# Tuning a nanobody against UPF0235 protein UR26_C0008G0009

The target was the bacterial UPF0235 protein UR26_C0008G0009.

Target sequence: MAVIFEVKVVPSSGCNKWVMDKSGKLKCYLKSAPERGLANYELISLIAKALKLTKMDVEIVSGQTSRNKKVKVLADIKLSDILEKLGVKDIDLGRQGNILG

Starting nanobody, numbered sequentially along the chain: DVQLQESGGGSVQAGGSLTLSCTASGLDVRISEMGWYRQAPGKERELIATILYGPLMAYKDSVQGRFIITRDNTGDNTKSTVTLQMNRLKPEDTAVYYCNTRDILTGEETWGQGTRVTVSS

Here is the predicted structure of the unmutated complex.
């Protein structure tokens, strides 16, 4: 029914962007400042839109005041499919870097 | 071809722990998603936990905090061992547990033979 995955957020950026860093962590660049829940609201909205869910189907279950968050989505979906729908193009982390092997 | 070796199943009393292991070979670990599914009698196979090359993992909400998935890759990226540590087991965790690999570029999947886990009350 639902899955939980981790996201590292980078607030106060000039754009919205999803990347996998070379250590394998999923990062989300947000336009909103981290204060007053603005970054959290933006994160929930981006994920809901990408997965074609409502905002009620996306919840930050850990890390509300931290850059390292656990997000719950009410969908029975594989992690690799989540990454594809978020637009993370280069999920081939070890092969693209040539330095991770 | 991808080869999977599963081990670690068995019977345990409710509240106990078991560890499942799955070693995959014949693949490129850097582009593989590995994980565990389970199928109880009369039910559909369900996803339990998955893990990518790095530390990124996802859990079914009903096992979050009780089950821990970990992955150890060989330095040449040709073999991977995924371990599912199952704690505080309940009778409803009784199922056949299947190791799964997915090539994230092609979508090709390989399934293990299944490992029976029985949790008695």
């Amino acid at each position: 029914m639902a899955v939980i995955f981790e996201v590292k957020v980078v607030p106060s950026s000039g754009c919205n962007k999803w990347v996998m860093d070379k250590s394998g962590k999923l990062k989300c660049y947000l336009k909103s400042a981290p204060e007053r829940g603005l970054a959290n609201y933006e994160l929930i909205s981006l994920i809901a839109k990408a997965l074609k869910l409502t905002k009620m189907d996306v919840e930050i279950v850990s890390g509300q005041t931290s850059r390292n968050k656990k997000v719950k989505v009410l969908a029975d979906i594989k992690l690799s499919d989540i990454l594809e729908k978020l637009g993370v193009k280069d999920i081939d982390l070890g092969r693209q870097g040539n330095i991770l092997g | 071809d991808v080869q999977l070796q599963e081990s670690g199943g068995g019977s345990v009393q409710a509240g106990g722990s078991l560890t499942l292991s799955c070693t995959a070979s014949g693949l490129d670990v850097r582009i593989s998603e590995m994980g565990w599914y389970r199928q109880a009698p009369g039910k559909e196979r369900e996803l339990i936990a998955t893990i990518l090359y790095g530390p990124l993992m996802a859990y079914k909400d009903s096992v979050q905090g009780r089950f821990i998935i970990t992955r150890d890759n060989t330095g040449d990226n040709t073999k991977s061992t995924v371990t599912l540590q199952m704690n505080r087991l309940k009778p409803e965790d009784t199922a056949v547990y299947y190791c799964n690999t997915r090539d994230i570029l092609t979508g090709e999947e390989t399934w293990g033979q299944g490992t029976r886990v029985t949790v008695s009350s």

All structures and binding outcomes here were predicted by computer, not measured.

## Candidate 1

Swapping the binder's Arg30 to Leu in CDR1 was predicted to be neutral. Arginine had only grazed target Leu93 and Gly94, and leucine found no steady partner, so there was apparently little to lose. The starting nanobody remained the working design.

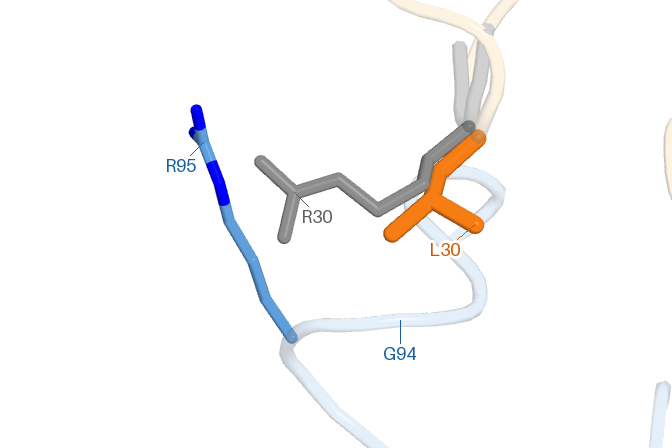
Arg30 to Leu near target Gly94 and Arg95, with the old side chain gray, the new one orange and target residues blue. Each close-up shows one of several predicted models, with close polar atoms joined by dashes; the text counts only contacts that most of the models share.

## Candidate 2

Leu56 to Gln in CDR2 gave a predicted gain. Leucine had rested against target Met20, Leu26, Leu79 and Leu83. Glutamine kept all but Leu83 and added hydrogen bonds to the backbone of target Glu6 and Leu26. Its amide probably satisfied polar groups beside this hydrophobic patch, which leucine cannot do. Gln56 entered the working design.

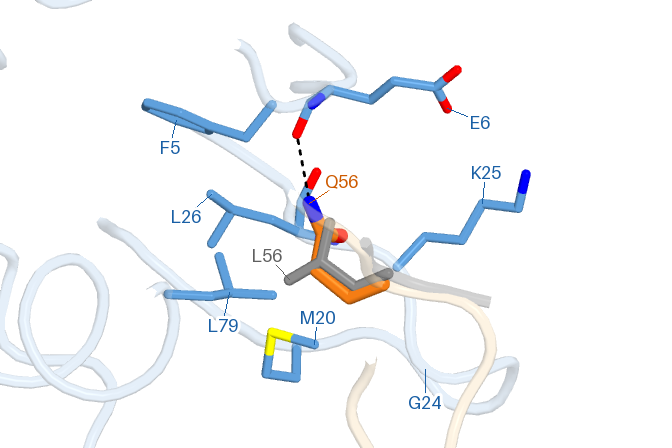
Leu56 to Gln among target Glu6, Met20, Leu26 and Leu79.

## Candidate 3

Leu52 to Ile in CDR2, with Leu105 to Thr in CDR3, scored level with the working design, and neither was kept. Either isomer at 52 touched target Leu79. Position 105 lost its contact with target Arg95, and binder Gln56 stopped leaning on target Leu26, at no evident net cost.

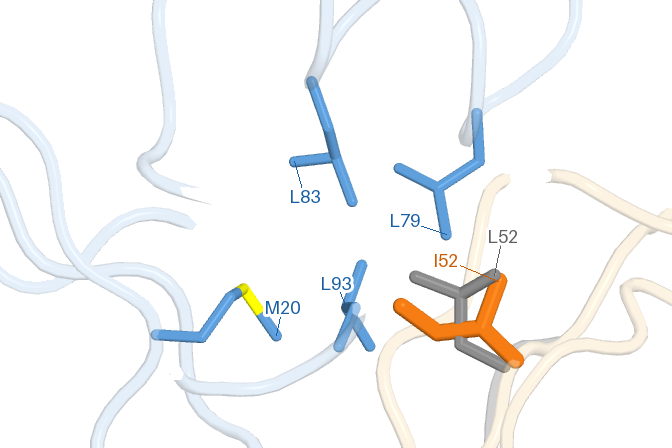
Leu52 to Ile near target Met20, Leu79 and Leu83.

## Candidate 4

Asp28 to Ser in CDR1, paired with the reversal Gln56 to Leu, ranked lower. Position 28 gave up only a glancing contact with target Ile99, whereas position 56 lost its hydrogen bonds to the target backbone. Given candidate 2, removing glutamine was the likely cause.

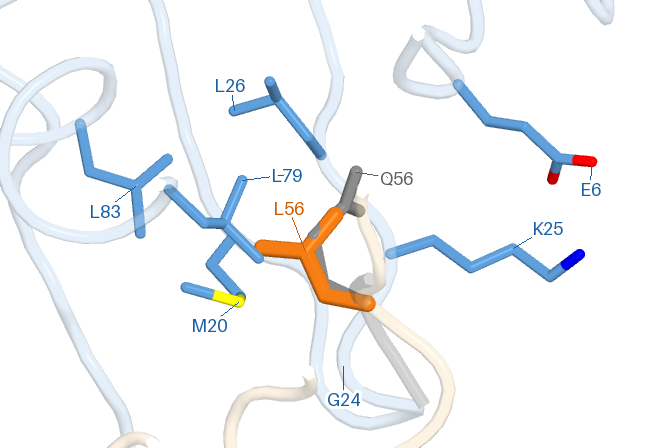
Gln56 to Leu beside target Glu6, Met20, Leu26 and Leu79.

## Candidate 5

Arg30 to Leu together with Thr50 to Leu in CDR2 scored far below the working design. No reliable binding arrangement emerged. Since the swap at 30 had been neutral alone, suspicion fell on Leu50, which may have been too bulky where threonine had just brushed target Leu79.

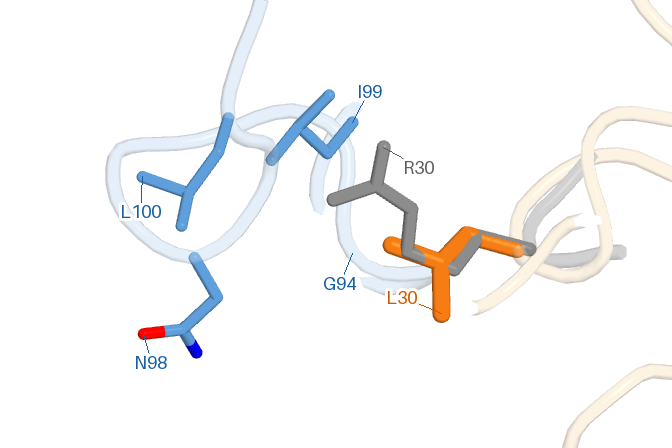
Arg30 to Leu, overlaid on the earlier design's pose, near target Gly94, Asn98 and Ile99.

## Candidate 6

The ranking was essentially unchanged by Arg30 to Ile, Tyr59 to Phe in CDR2 and Ile104 to Leu in CDR3. Position 59 bonded to target Ile4 backbone to backbone, which needed no tyrosine hydroxyl. Leu104 only skimmed target Ser80 and Ile91, and Ile30 had no lasting contact. None was carried forward.

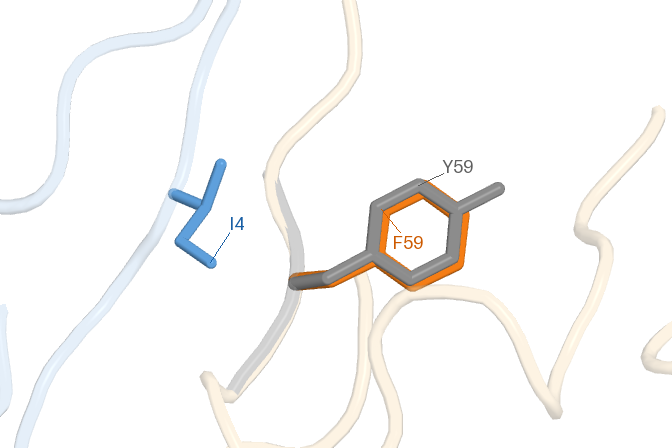
Tyr59 to Phe next to target Ile4.

## Candidate 7

On its own, Thr50 to Ile was expected to reduce affinity. Isoleucine pressed against target Lys78 and Leu79, but the binder's framework residues Tyr37 and Leu47 lost their packing against that lysine. The larger side chain seemed to gain contact at its neighbors' expense.

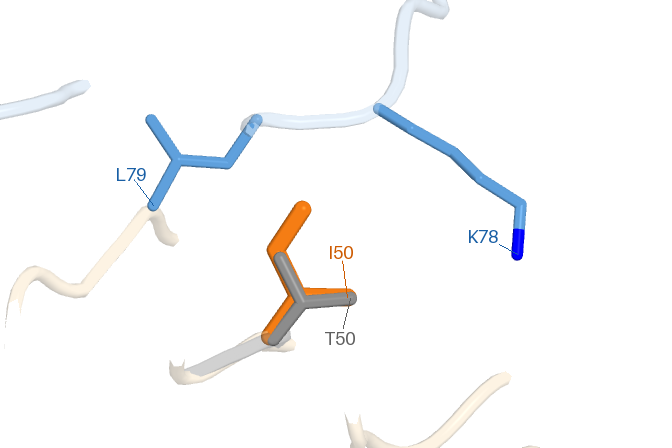
Thr50 to Ile beside target Lys78 and Leu79.

## Candidate 8

Ile31 to Val in CDR1 plus Tyr59 to Ile ranked higher, and both joined the working design. Val31 made faint contact with target Asp92, where isoleucine had had no steady partner, and Ile59 kept the backbone bond to target Ile4. Elsewhere, binder Thr50 gained a hydrogen bond to the backbone of target Leu79, while some contacts with target Lys78 disappeared. These shifts did not clearly explain the gain.

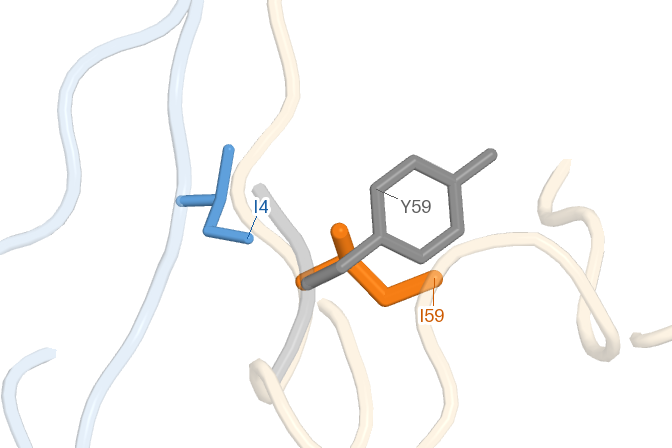
Tyr59 to Ile next to target Ile4.

## Candidate 9

Glu33 to Arg in CDR1, with Gly54 to Leu and Ala58 to Ile in CDR2, brought a large predicted loss. The complex could not be modelled with confidence. Glu33 had hydrogen-bonded to target Ser80 and the backbone of target Leu79 and Ser80, so replacing an acceptor with a long, positive donor was a plausible culprit. Added bulk at 54 or 58 could also have contributed.

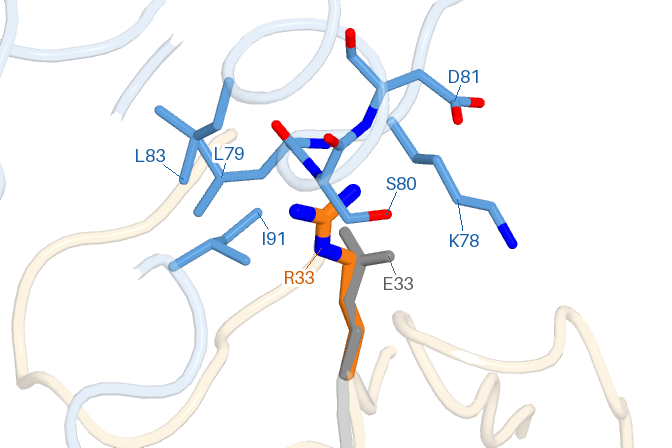
Glu33 to Arg, placed on the earlier design's pose, near target Lys78, Leu79 and Ser80.

## Candidate 10

Gly54 to Thr, Ala58 to Asn and the CDR3 swap Asn100 to Met were together predicted to be strongly deleterious. No dependable pose was found. Ala58 had sat against target Leu79, a nonpolar neighbor that may suit an amide poorly. Gly54 had had no steady contact and Asn100 only a marginal one with target Lys78, but neither swap could be ruled out.

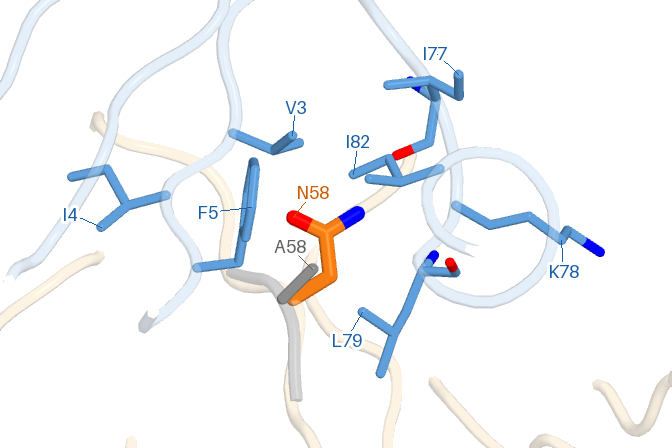
Ala58 to Asn, superimposed on the earlier design's pose, near target Val3, Phe5 and Leu79.

## Candidate 11

With Leu52 to Asn and Ala58 to Leu, the nanobody ranked far lower. Its placement on the target became uncertain. Both original residues had touched target Leu79. Asparagine may have weakened that hydrophobic cover, or leucine may have overfilled the space at 58.

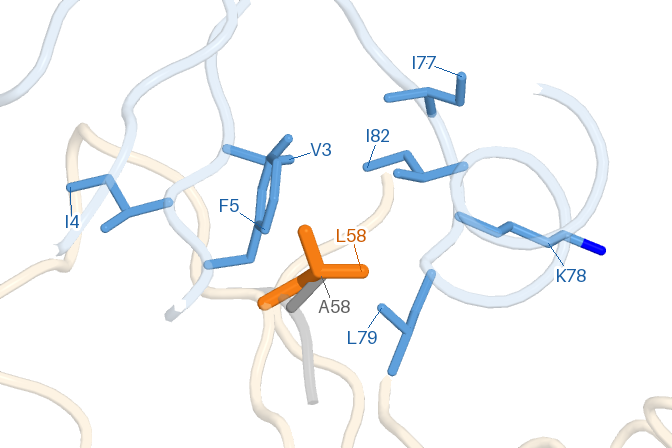
Ala58 to Leu among target Val3, Phe5, Leu79 and Ile82.

## Candidate 12

Pro55 to Arg in CDR2 and Arg102 to Gly in CDR3 scored far below the working design, yielding no convincing complex. Proline had lain against target Gly24 and Lys25, while Arg102 had hydrogen-bonded to target Ser80 and formed a salt bridge with target Asp81. Glycine could supply neither side-chain bond, and both swaps may have loosened their loops.

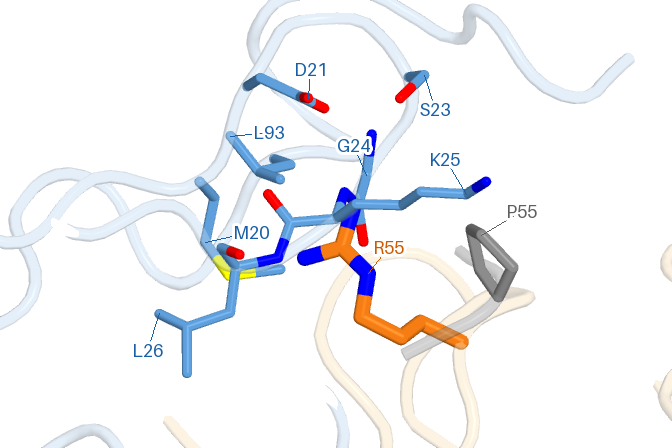
Pro55 to Arg, laid over the earlier design's pose, near target Gly24 and Lys25.

## Candidate 13

Asp28 to Asn was expected to leave affinity about the same and was not kept. Neither residue held a steady contact, so the charge there seemed unimportant. Binder Val31 and Tyr53 settled against target Asp92 and Leu93, respectively, without evident benefit.

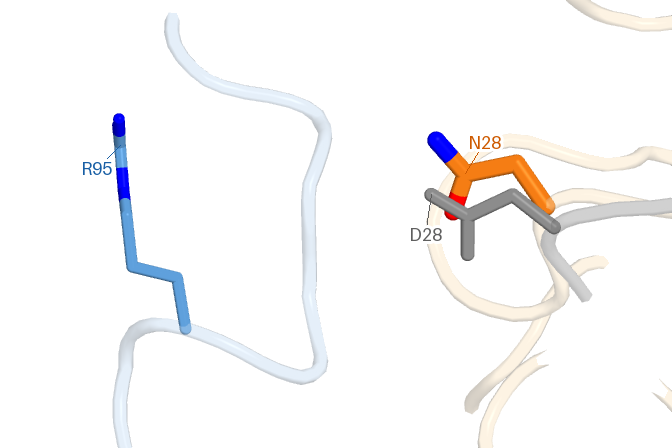
Asp28 to Asn, shown with target Arg95.

## Candidate 14

Combining Glu33 to Thr with Ile104 to Tyr produced a large predicted loss and no trustworthy pose. Threonine was probably too short to reproduce glutamate's hydrogen bonds to target Leu79 and Ser80. Alternatively, tyrosine may have crowded the spot where isoleucine had met target Ile91.

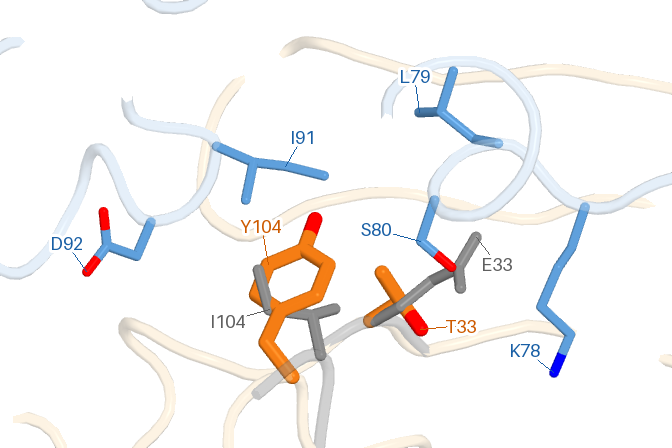
Ile104 to Tyr and Glu33 to Thr, overlaid on the earlier design's pose, near target Leu79, Ser80 and Ile91.

## Candidate 15

Ala58 to Val, with Gly107 to Arg and Glu109 to Asp in CDR3, was expected to enhance affinity. All three entered the working design. Where alanine had reached only target Leu79, valine also met target Val3, Phe5 and Lys78. Arg107 formed salt bridges with Asp81 and Glu84 on a target helix that glycine had not engaged, and Asp109 preserved the salt bridge to target Lys78. Fuller packing and new charge pairing were both plausible contributors, but no swap was tested alone.

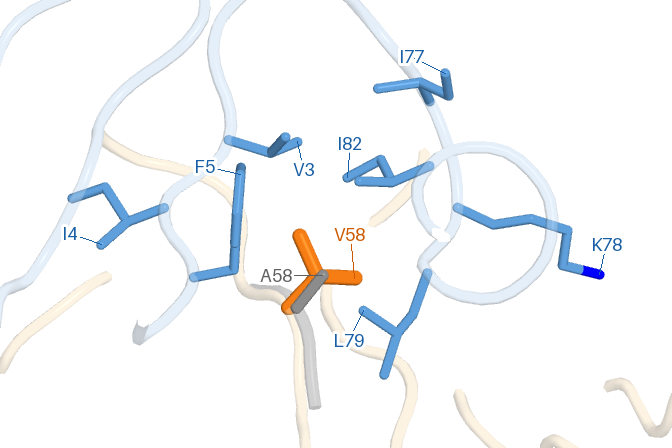
Ala58 to Val among target Val3, Phe5, Lys78 and Leu79.

## Candidate 16

Thr50 to Ala and Ile59 to Thr ranked far lower than the new working design. Alanine lost threonine's contact with target Lys78, although Thr59 retained the backbone bond to target Ile4. Binder Val58 also parted from target Phe5, and binder Ile104 from target Ile91, suggesting a wider loosening that could not be assigned to either swap.

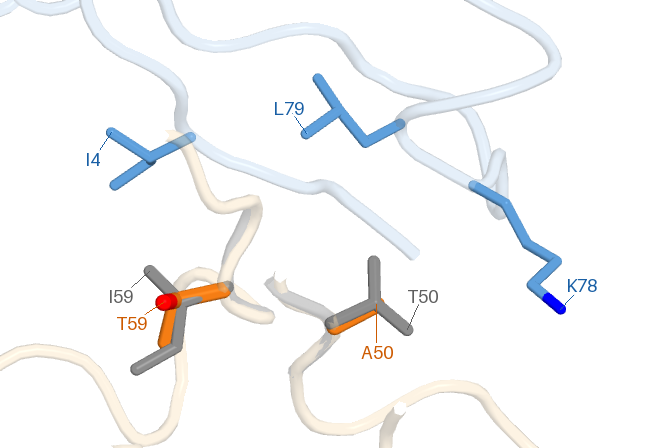
Ile59 to Thr and Thr50 to Ala near target Ile4, Lys78 and Leu79.

## Candidate 17

Ile59 to Tyr, Asn100 to Leu and Leu105 to Phe were predicted to be deleterious as a set. Tyr59 kept its backbone bond, and Phe105 reached target Ile99. However, Leu100 replaced a hydrogen bond to target Lys78 with plain packing, and binder Asp109 lost its salt bridge to the same lysine. Depriving that charge of polar partners may explain the drop, though undoing Ile59 could also have mattered.

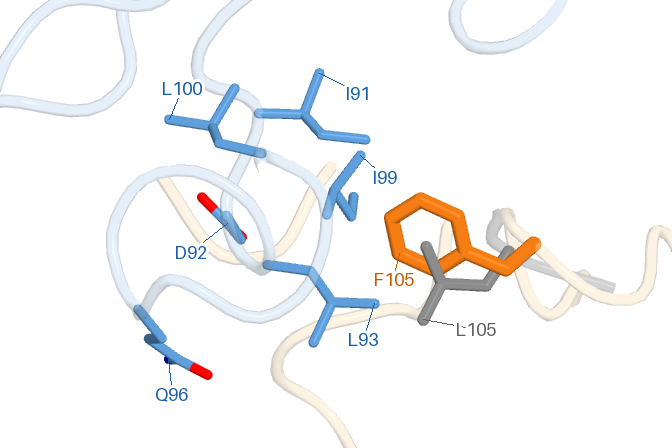
Leu105 to Phe near target Asp92, Leu93 and Ile99.

## The final design

Candidate 15 was the best overall and ranked far higher than the start. It carried Ile31 to Val, Leu56 to Gln, Ala58 to Val, Tyr59 to Ile, Gly107 to Arg and Glu109 to Asp.

Final sequence: DVQLQESGGGSVQAGGSLTLSCTASGLDVRVSEMGWYRQAPGKERELIATILYGPQMVIKDSVQGRFIITRDNTGDNTKSTVTLQMNRLKPEDTAVYYCNTRDILTREDTWGQGTRVTVSS

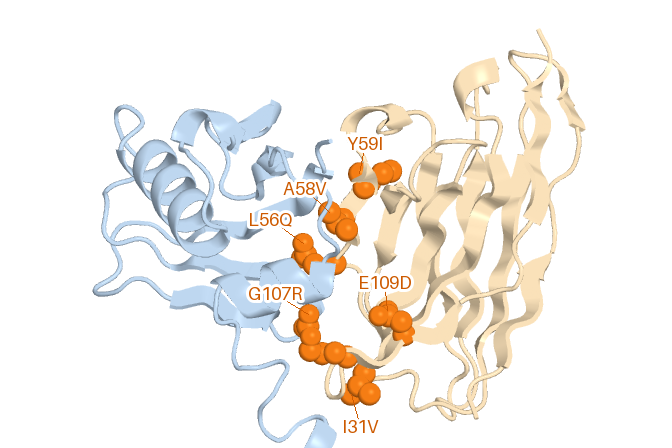
The whole final complex, with the target pale blue, the binder pale orange and side chains that differ from the start as orange spheres.

## What this target wants

The predictions favored a binder built around target Lys78 and the helix after it. On the binder, that meant Glu33 accepting hydrogen bonds at the start of the helix, polar Asn100 and acidic Asp109 meeting the lysine, and Arg102 and Arg107 facing the helix's acidic residues.

In CDR2, they favored glutamine at 56, the only gain traced to a single swap, which combined packing with bonds to the target backbone. The best design also had a hydrophobic residue at 52, proline at 55 and modestly sized Thr50 and Val58. Binder Ile59 and Asp61 bonded to the backbone of target Ile4 and Ala2, respectively.

Swaps at binder positions 28 and 30 offered little. The predictions argued against replacing Gln56 with leucine or enlarging Thr50. On the less direct evidence of combined swaps, they also disfavored shrinking Thr50, putting anything larger than valine at 58, and removing the polar side chains of Glu33, Asn100 or Arg102.